Tuning a minibinder against a bacterial reductase

The target is CDP-6-deoxy-L-threo-D-glycero-4-hexulose-3-dehydrase reductase from Betaproteobacteria, and the sequence used here may be just one domain of it. The binder is a 93-residue minibinder. All the structures and binding effects that follow come from computation, and none has been measured.

Target sequence: MGSFFLREESDKPIVLIASGTGFAPVKGIIEHAIHHGITRPMQFYWGARTKADLYMSELAEGWAAAHPNIRYIPVLSEALPEDGWTGRTGFVHQAVLEDFADLSGHQVYACGAPVMVEAAHGTFIRERGLPEDEFFSDAFFLAKDMAAASKYTSC

Starting binder: QNNYNLGGKVSEEAFYEILMEKAYLFMPKELADGVVDSAYYYFRRYGLLESDATPKDMIRWLDEFEAENKDKYEDKEDLFMAMLRYLAEKMAQ

Modelled complex:
């Protein structure tokens, strides 16, 4: 994940989105920011199917409790009745769309299932005005594949 | 049913319509809309929409890949993402 890192020369507020085990690279970004005293607003969305799948939720809760610039919003798509879940539900990118009418002044960091990352990318740019160069992800699919394909068609 | 552009290369509108129709078979609308928008963004950015491909070519390539590879993917969503990669490769030629 050498290309997935916090762009520290920006002072823009940050939205971070993870699904499943995509939490791990996002954890690296948040902990880096904490370590270096970076206080840009960070709103972290972690999507999972069930509550058990938010396997380090207590750590993320701890970040939000200790750092006023950090908010943590867990989102479950298939909460079990025994989870007793009263938080956000649905797809994690939709939770961001519900909370932000405008992303033109933000940076977005996304990691997780390819379909989630691309759904976030397409909707945040089209529907919330996110600048095309302010979406960052380490899960690669369309961007890298399209770039690779296009390089071998020109002579 | 529509016959315009039968001999012409795929328009932006046809590109969207073909991909949306396919995507809805593979994933919920809430995911499909963003995925197809993202595909359009990257195909445009890398000049792949300047291809001489026709709508018929696009449909054929998507259907070919799906038929040959459907058993290689655990998740229909992942298969669709791979279909987009194949489409990019074909349109780049």
């Amino acid at each position: 994940m050498g290309s997935f890192f916090l762009r520290e020369e920006s002072d823009k507020p940050i939205v971070l989105i993870a699904s499943g085990t995509g939490f791990a690279p996002v954890k690296g970004i948040i902990e880096h920011a904490i370590h270096h005293g970076i206080t840009r607003p960070m709103q972290f969305y972690w999507g999972a199917r069930t509550k058990a799948d938010l396997y380090m939720s207590e750590l993320a809760e701890g970040w939000a409790a200790a750092h006023p610039n950090i908010r943590y919003i867990p989102v479950l798509s298939e909460a079990l009745p025994e989870d007793g879940w009263t938080g956000r539900t649905g797809f994690v990118h939709q939770a961001v769309l519900e909370d932000f009418a405008d992303l033109s002044g933000h940076q977005v960091y996304a990691c997780g299932a390819p379909v989630m990352v691309e759904a976030a990318h397409g909707t945040f740019i089209r529907e919330r005005g996110l600048p095309e160069d302010e979406f960052f992800s380490d899960a690669f699919f369309l961007a890298k594949d399209m770039a690779a394909a296009s390089k071998y068609t020109s002579c | 049913q529509n016959n315009y552009n039968l001999g012409g290369k795929v328009s932006e509108e046809a590109f969207y319509e073909i991909l949306m129709e396919k995507a809805y078979l593979f994933m919920p609308k809430e995911l499909a809309d963003g995925v197809v928008d993202s595909a359009y963004y990257y195909f445009r950015r890398y000049g792949l929409l300047e291809s001489d491909a026709t709508p018929k070519d696009m449909i054929r390539w998507l259907d070919e890949f799906e038929a040959e590879n459907k058993d290689k993917y655990e998740d229909k969503e992942d298969l669709f993402m791979a279909m987009l990669r194949y489409l990019a490769e074909k349109m780049a030629q």

The site on the target centres on a helical stretch that includes Val115, Glu118, Ala119, His121, Gly122 and Arg126. Phe91, His93 and Gln94 lie to one side, while Glu132 and a loop around Leu142 lie to the other. The starting binder covers this surface mainly with its third and fifth helices. Each mutant below makes one swap in the running best, which at first is the starting binder, and is compared with it.

The first mutant, p.Leu6Pro, is predicted to bind worse. Binder position 6 sits in the first helix, and neither leucine nor proline keeps steady contact with the target. The differences appear elsewhere: binder Arg44 loses its salt bridge to target Glu132, and binder Asp37 ends up near the like charge of target Glu127. Proline lacks the backbone NH that helices use for hydrogen bonding, so it may disturb the fold, with effects that reach the interface indirectly. The swap is dropped.

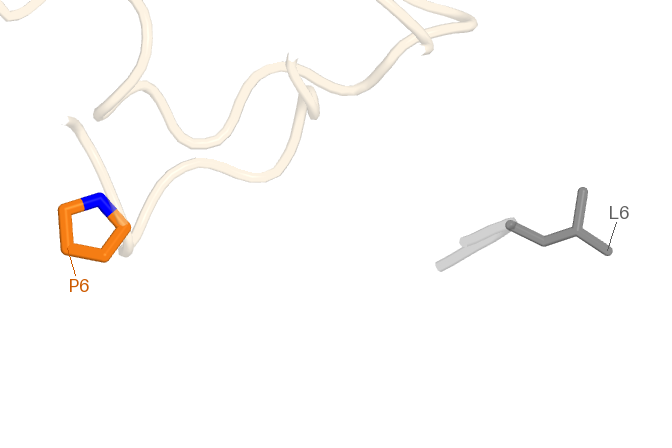
Close-up of p.Leu6Pro, the old binder laid onto the new pose, with the old side chain gray and the new one orange; target residues, blue in these close-ups, are too distant to be drawn here. Only one of the repeated predictions is pictured each time, with dashes for its possible hydrogen bonds; the text counts only contacts that most of the models share.

With p.Asp75Arg, predicted affinity rises. This binder residue lies in a loop just before the fifth helix and has no lasting contact with the target as either aspartate or arginine, so contacts do not explain the gain. The swap does reverse a charge in an acidic stretch of the binder, which might ease repulsion within it, but that is a guess. This mutant becomes the running best.

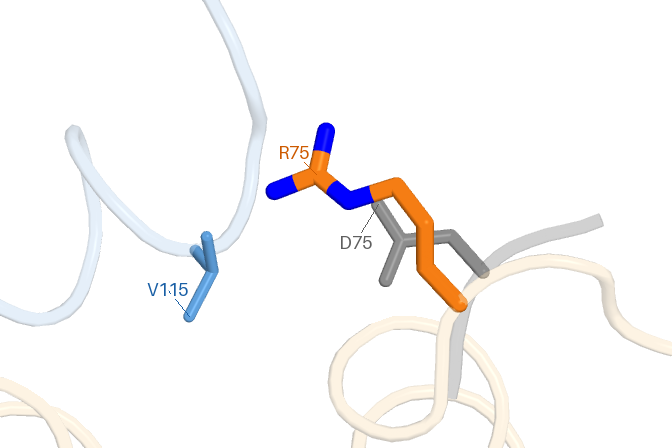
Close-up of p.Asp75Arg with target Val115.

Another charge reversal, p.Glu30Lys, is much less likely to bind, by the model. In the running best, Glu30 of the third helix rests against target Phe91 and Gln94 and makes a backbone hydrogen bond with His93. With lysine, the model cannot place the binder reliably, so there are no new contacts to inspect. Glutamate's shape and negative charge plausibly suit this edge of the site in a way that a longer, positive side chain does not. Glu30 stays.

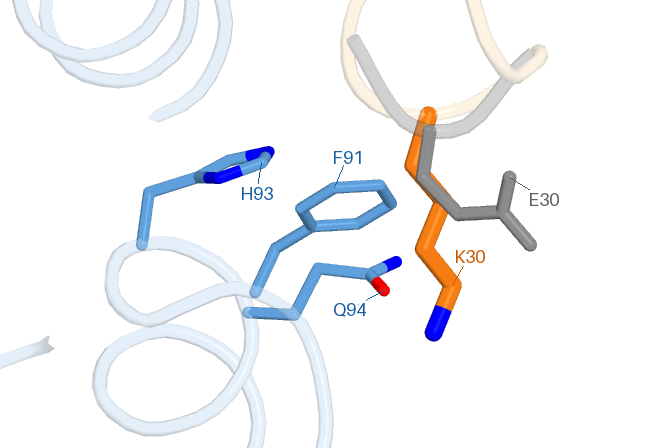
Close-up of p.Glu30Lys laid onto the earlier design's pose, with target Phe91, His93 and Gln94.

The modelled interaction gets far weaker with p.Asp37Glu. Binder Asp37, also in the third helix, lies against target Gly122 and Arg126 and forms a salt bridge with the arginine. Glutamate keeps all of this, but the binder shifts on the target. Binder Tyr42 loses its hydrogen bond to His121, Arg44 its salt bridge to Glu132, and Leu84 its contact with Leu142. A likely reading is that the extra methylene can only be accommodated by moving the whole helix. Keeping the charge is not enough here, and aspartate is retained.

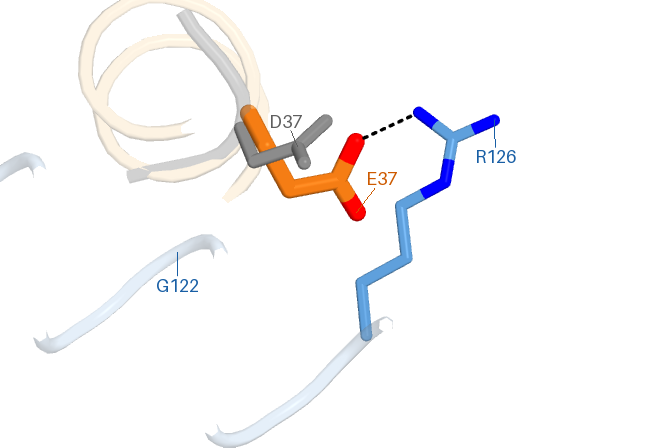
Close-up of p.Asp37Glu with target Gly122 and Arg126.

Back in the loop, p.Arg75Trp is far inferior by the score. Arg75 has no steady partner on the target, yet putting tryptophan there leaves the binder without a trustworthy docked position. No direct contact accounts for this. Both charged residues tried here fare better than the large aromatic, which may mean that the loop needs a polar, water-facing side chain. Arg75 is kept.

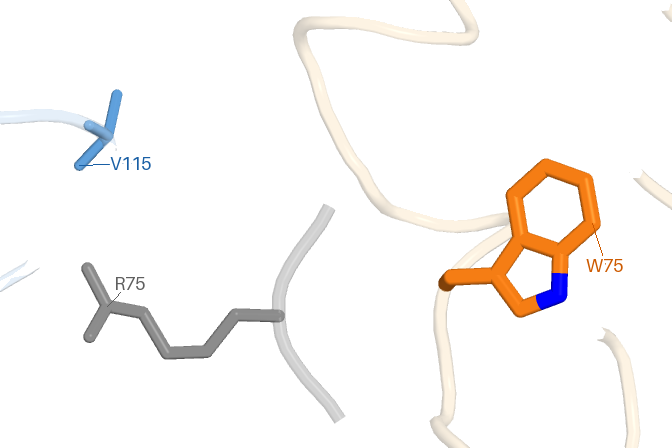
Close-up of p.Arg75Trp laid onto the earlier design's pose, with target Val115.

Predicted affinity falls sharply with p.Glu77Pro. Binder Glu77 sits early in the fifth helix and leans on target Val115, presumably through the hydrocarbon part of its side chain. The proline mutant yields no dependable model of the complex. Proline would shorten that reach and also constrain the backbone, and this one mutant cannot separate the two effects. It is not carried forward.

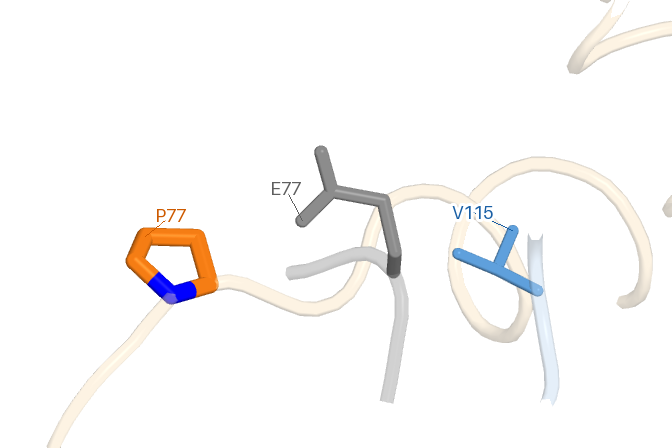
Close-up of p.Glu77Pro laid onto the earlier design's pose, with target Val115.

The mutant p.Val35Arg is predicted to bind much worse. Binder Val35, in the third helix, nestles against target Val115, Glu118 and Ala119, a close-fitting and largely nonpolar spot. With arginine, the model finds no convincing way to dock the binder. The nearby Glu118 might look like a partner for a positive charge, but there is probably too little room for such a long, polar side chain. Valine stays.

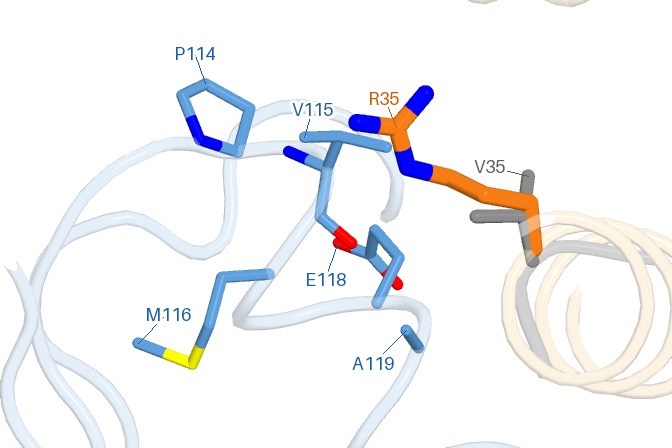
Close-up of p.Val35Arg laid onto the earlier design's pose, with target Pro114, Val115, Met116, Glu118 and Ala119.

At the same position, p.Val35Asn also makes the modelled interaction far weaker. Valine's fit against target Val115, Glu118 and Ala119 again gives way to an uncertain placement of the binder. Asparagine is much closer to valine in size, so bulk alone is unlikely to explain both results. Burying an amide without hydrogen-bond partners is costly, which suggests that this spot prefers a nonpolar group. The running best is unchanged.

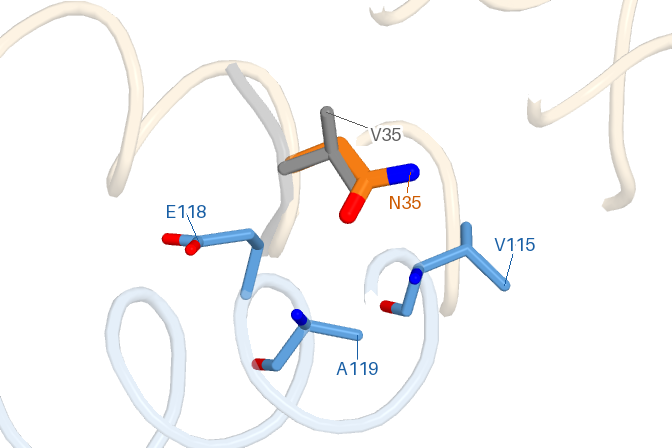
Close-up of p.Val35Asn laid onto the earlier design's pose, with target Val115, Glu118 and Ala119.

Next comes p.Tyr42Lys, which is predicted to bind better. In the running best, Tyr42 of the third helix hydrogen-bonds to target His121 and touches His121, Phe140, Ala143 and Met146. Lysine gives up the hydrogen bond but forms a salt bridge with target Glu118, while lying along His121 and Leu142. The surroundings rearrange too: binder Met81 and Leu84 now meet target Phe141, while Leu84 leaves Leu142 and binder Phe43 leaves Met146.

Lysine seems suited to this position because its hydrocarbon stem can pack while its charged tip reaches the acid. The gain could come from that pairing, from the new packing around Phe141, or from both. This mutant becomes the running best and carries Arg75 along.

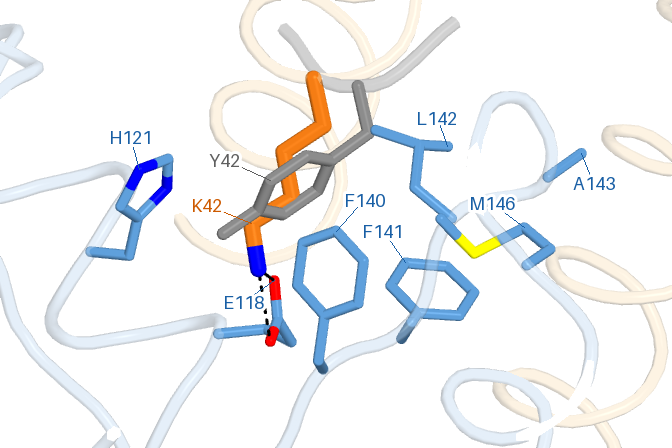
Close-up of p.Tyr42Lys with target Glu118, His121, Phe140, Phe141, Leu142, Ala143 and Met146.

With p.Arg44Lys, predicted affinity is about level. Binder Arg44, toward the end of the third helix, forms a salt bridge with target Glu132. Lysine keeps the charge but holds no steady contact, and binder Tyr41 also slips off target His121. Neither loss seems to cost much. With nothing gained, arginine remains.

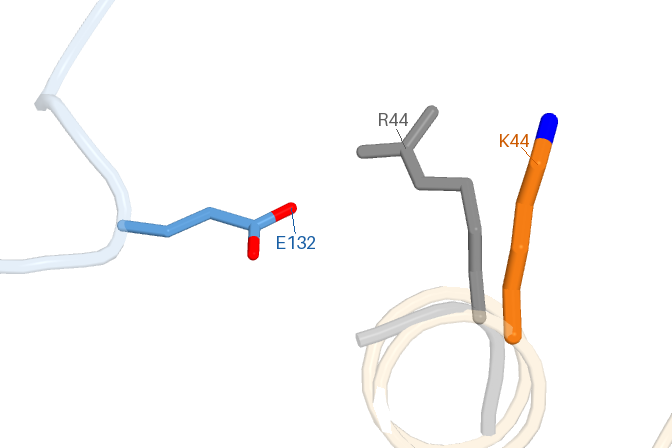
Close-up of p.Arg44Lys with target Glu132.

The modelled interaction is likewise little changed by p.Arg44His. Histidine is shorter than arginine and mostly neutral, and the salt bridge to target Glu132 disappears with nothing in its place. Ion pairs at the rim of an interface often contribute little, because water competes for both charges. Binder Arg45 also pairs with Glu132 in the running best and may cover for its neighbour. The swap is not adopted.

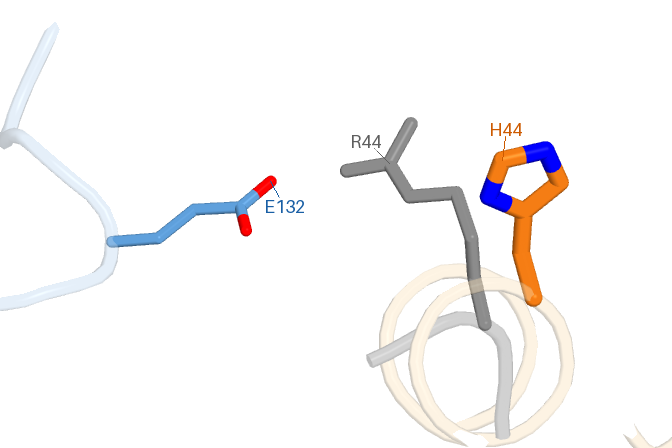
Close-up of p.Arg44His with target Glu132.

By the model, p.Leu84Pro is less likely to bind. Binder Leu84 sits within the fifth helix, against the ring of target Phe141, and proline loses that contact. The effect spreads: binder Lys42 no longer lies against His121 and Leu142, and binder Glu77 parts from Val115. Proline probably both removes a useful hydrophobic surface and distorts the helix, loosening the fit nearby. Leucine is kept.

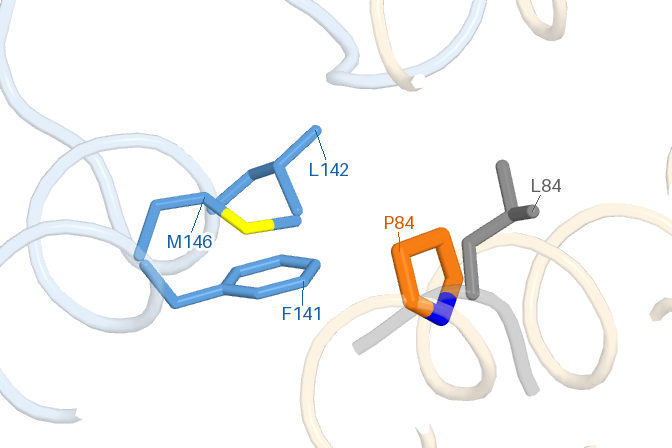
Close-up of p.Leu84Pro with target Phe141, Leu142 and Met146.

The mutant p.Arg44Gln is predicted to bind about as well as the running best. Neutral glutamine makes no lasting contact where arginine paired with target Glu132. Three different replacements have now removed this salt bridge without a clear penalty, so it looks dispensable in this design. Arg44 stays only because none of them improves on it.

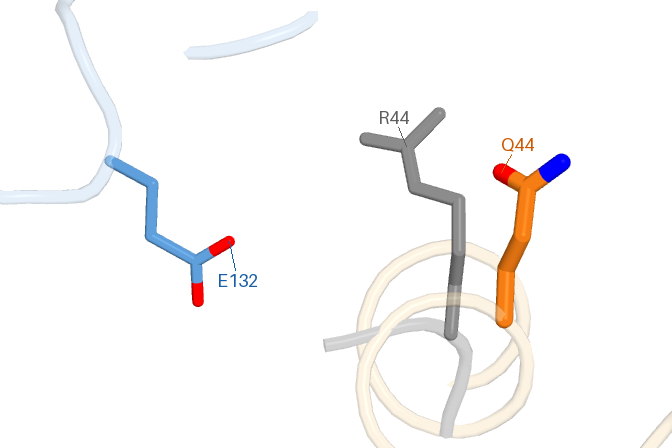
Close-up of p.Arg44Gln with target Glu132.

Predicted affinity falls with p.Val35Ser. In the current running best, binder Val35 fits against target Glu118 and Ala119, whereas serine only grazes these residues and Val115. Binder Lys42 picks up a contact with target Phe141, but that does not make up the difference. Serine probably offers too little nonpolar surface to fill the space. The drop is milder than with arginine or asparagine, although those were tried before Lys42 was in place. Valine is retained.

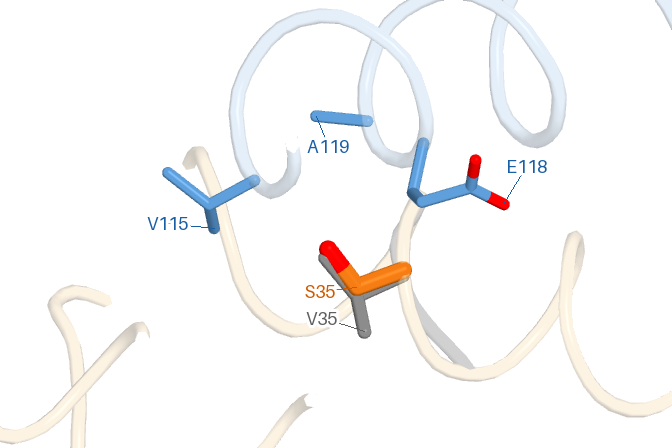
Close-up of p.Val35Ser with target Val115, Glu118 and Ala119.

For p.Tyr46Phe, the modelled interaction holds roughly steady. Binder Tyr46, at the end of the third helix, touches target Leu142 and Lys144. Phenylalanine lacks only the hydroxyl, yet it keeps no regular contact with the target. That this matters so little suggests that the packing here is peripheral. The swap is not carried forward.

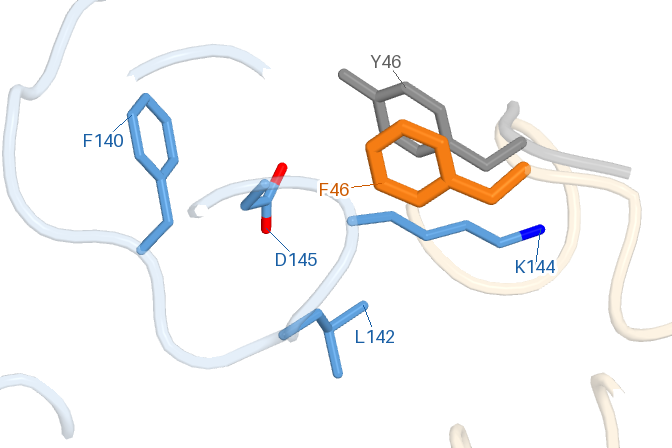
Close-up of p.Tyr46Phe with target Phe140, Leu142, Lys144 and Asp145.

The best design overall is p.Tyr42Lys+p.Asp75Arg. It is predicted to bind far better than the starting binder, and its interface is modelled with confidence. Each swap improved the prediction when it was added.

Final binder: QNNYNLGGKVSEEAFYEILMEKAYLFMPKELADGVVDSAYYKFRRYGLLESDATPKDMIRWLDEFEAENKDKYERKEDLFMAMLRYLAEKMAQ

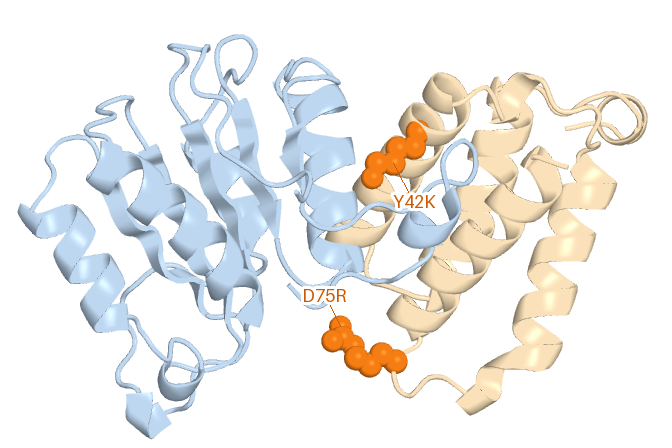
The whole final complex, with the target in pale blue, the binder in pale orange, and the side chains that differ from the start as orange spheres.

The predictions favor a binder whose third helix fits closely along the target's Val115 to Arg126 stretch. That means a compact nonpolar side chain, valine, at binder position 35 against target Glu118 and Ala119, a short acid at 37 for target Arg126, and lysine at 42 to pair with Glu118 while lying along His121 and Leu142. Binder Ser38 hydrogen-bonds to Glu118 and His121, though it was never varied. On the flanks, the predictions favor glutamate at binder position 30 beside target Phe91, His93 and Gln94, and an intact fifth helix that brings Glu77 to target Val115 and Leu84 to target Phe141. Arginine is the best of the residues tried at binder position 75, for reasons the contacts leave open.

Binder position 44 tolerates several polar side chains, and 46 takes either tyrosine or phenylalanine. The changes the predictions argue against are a polar or oversized residue at 35, a longer acid at 37, lysine at 30, tryptophan at 75, and proline at the helical positions 6, 77 and 84.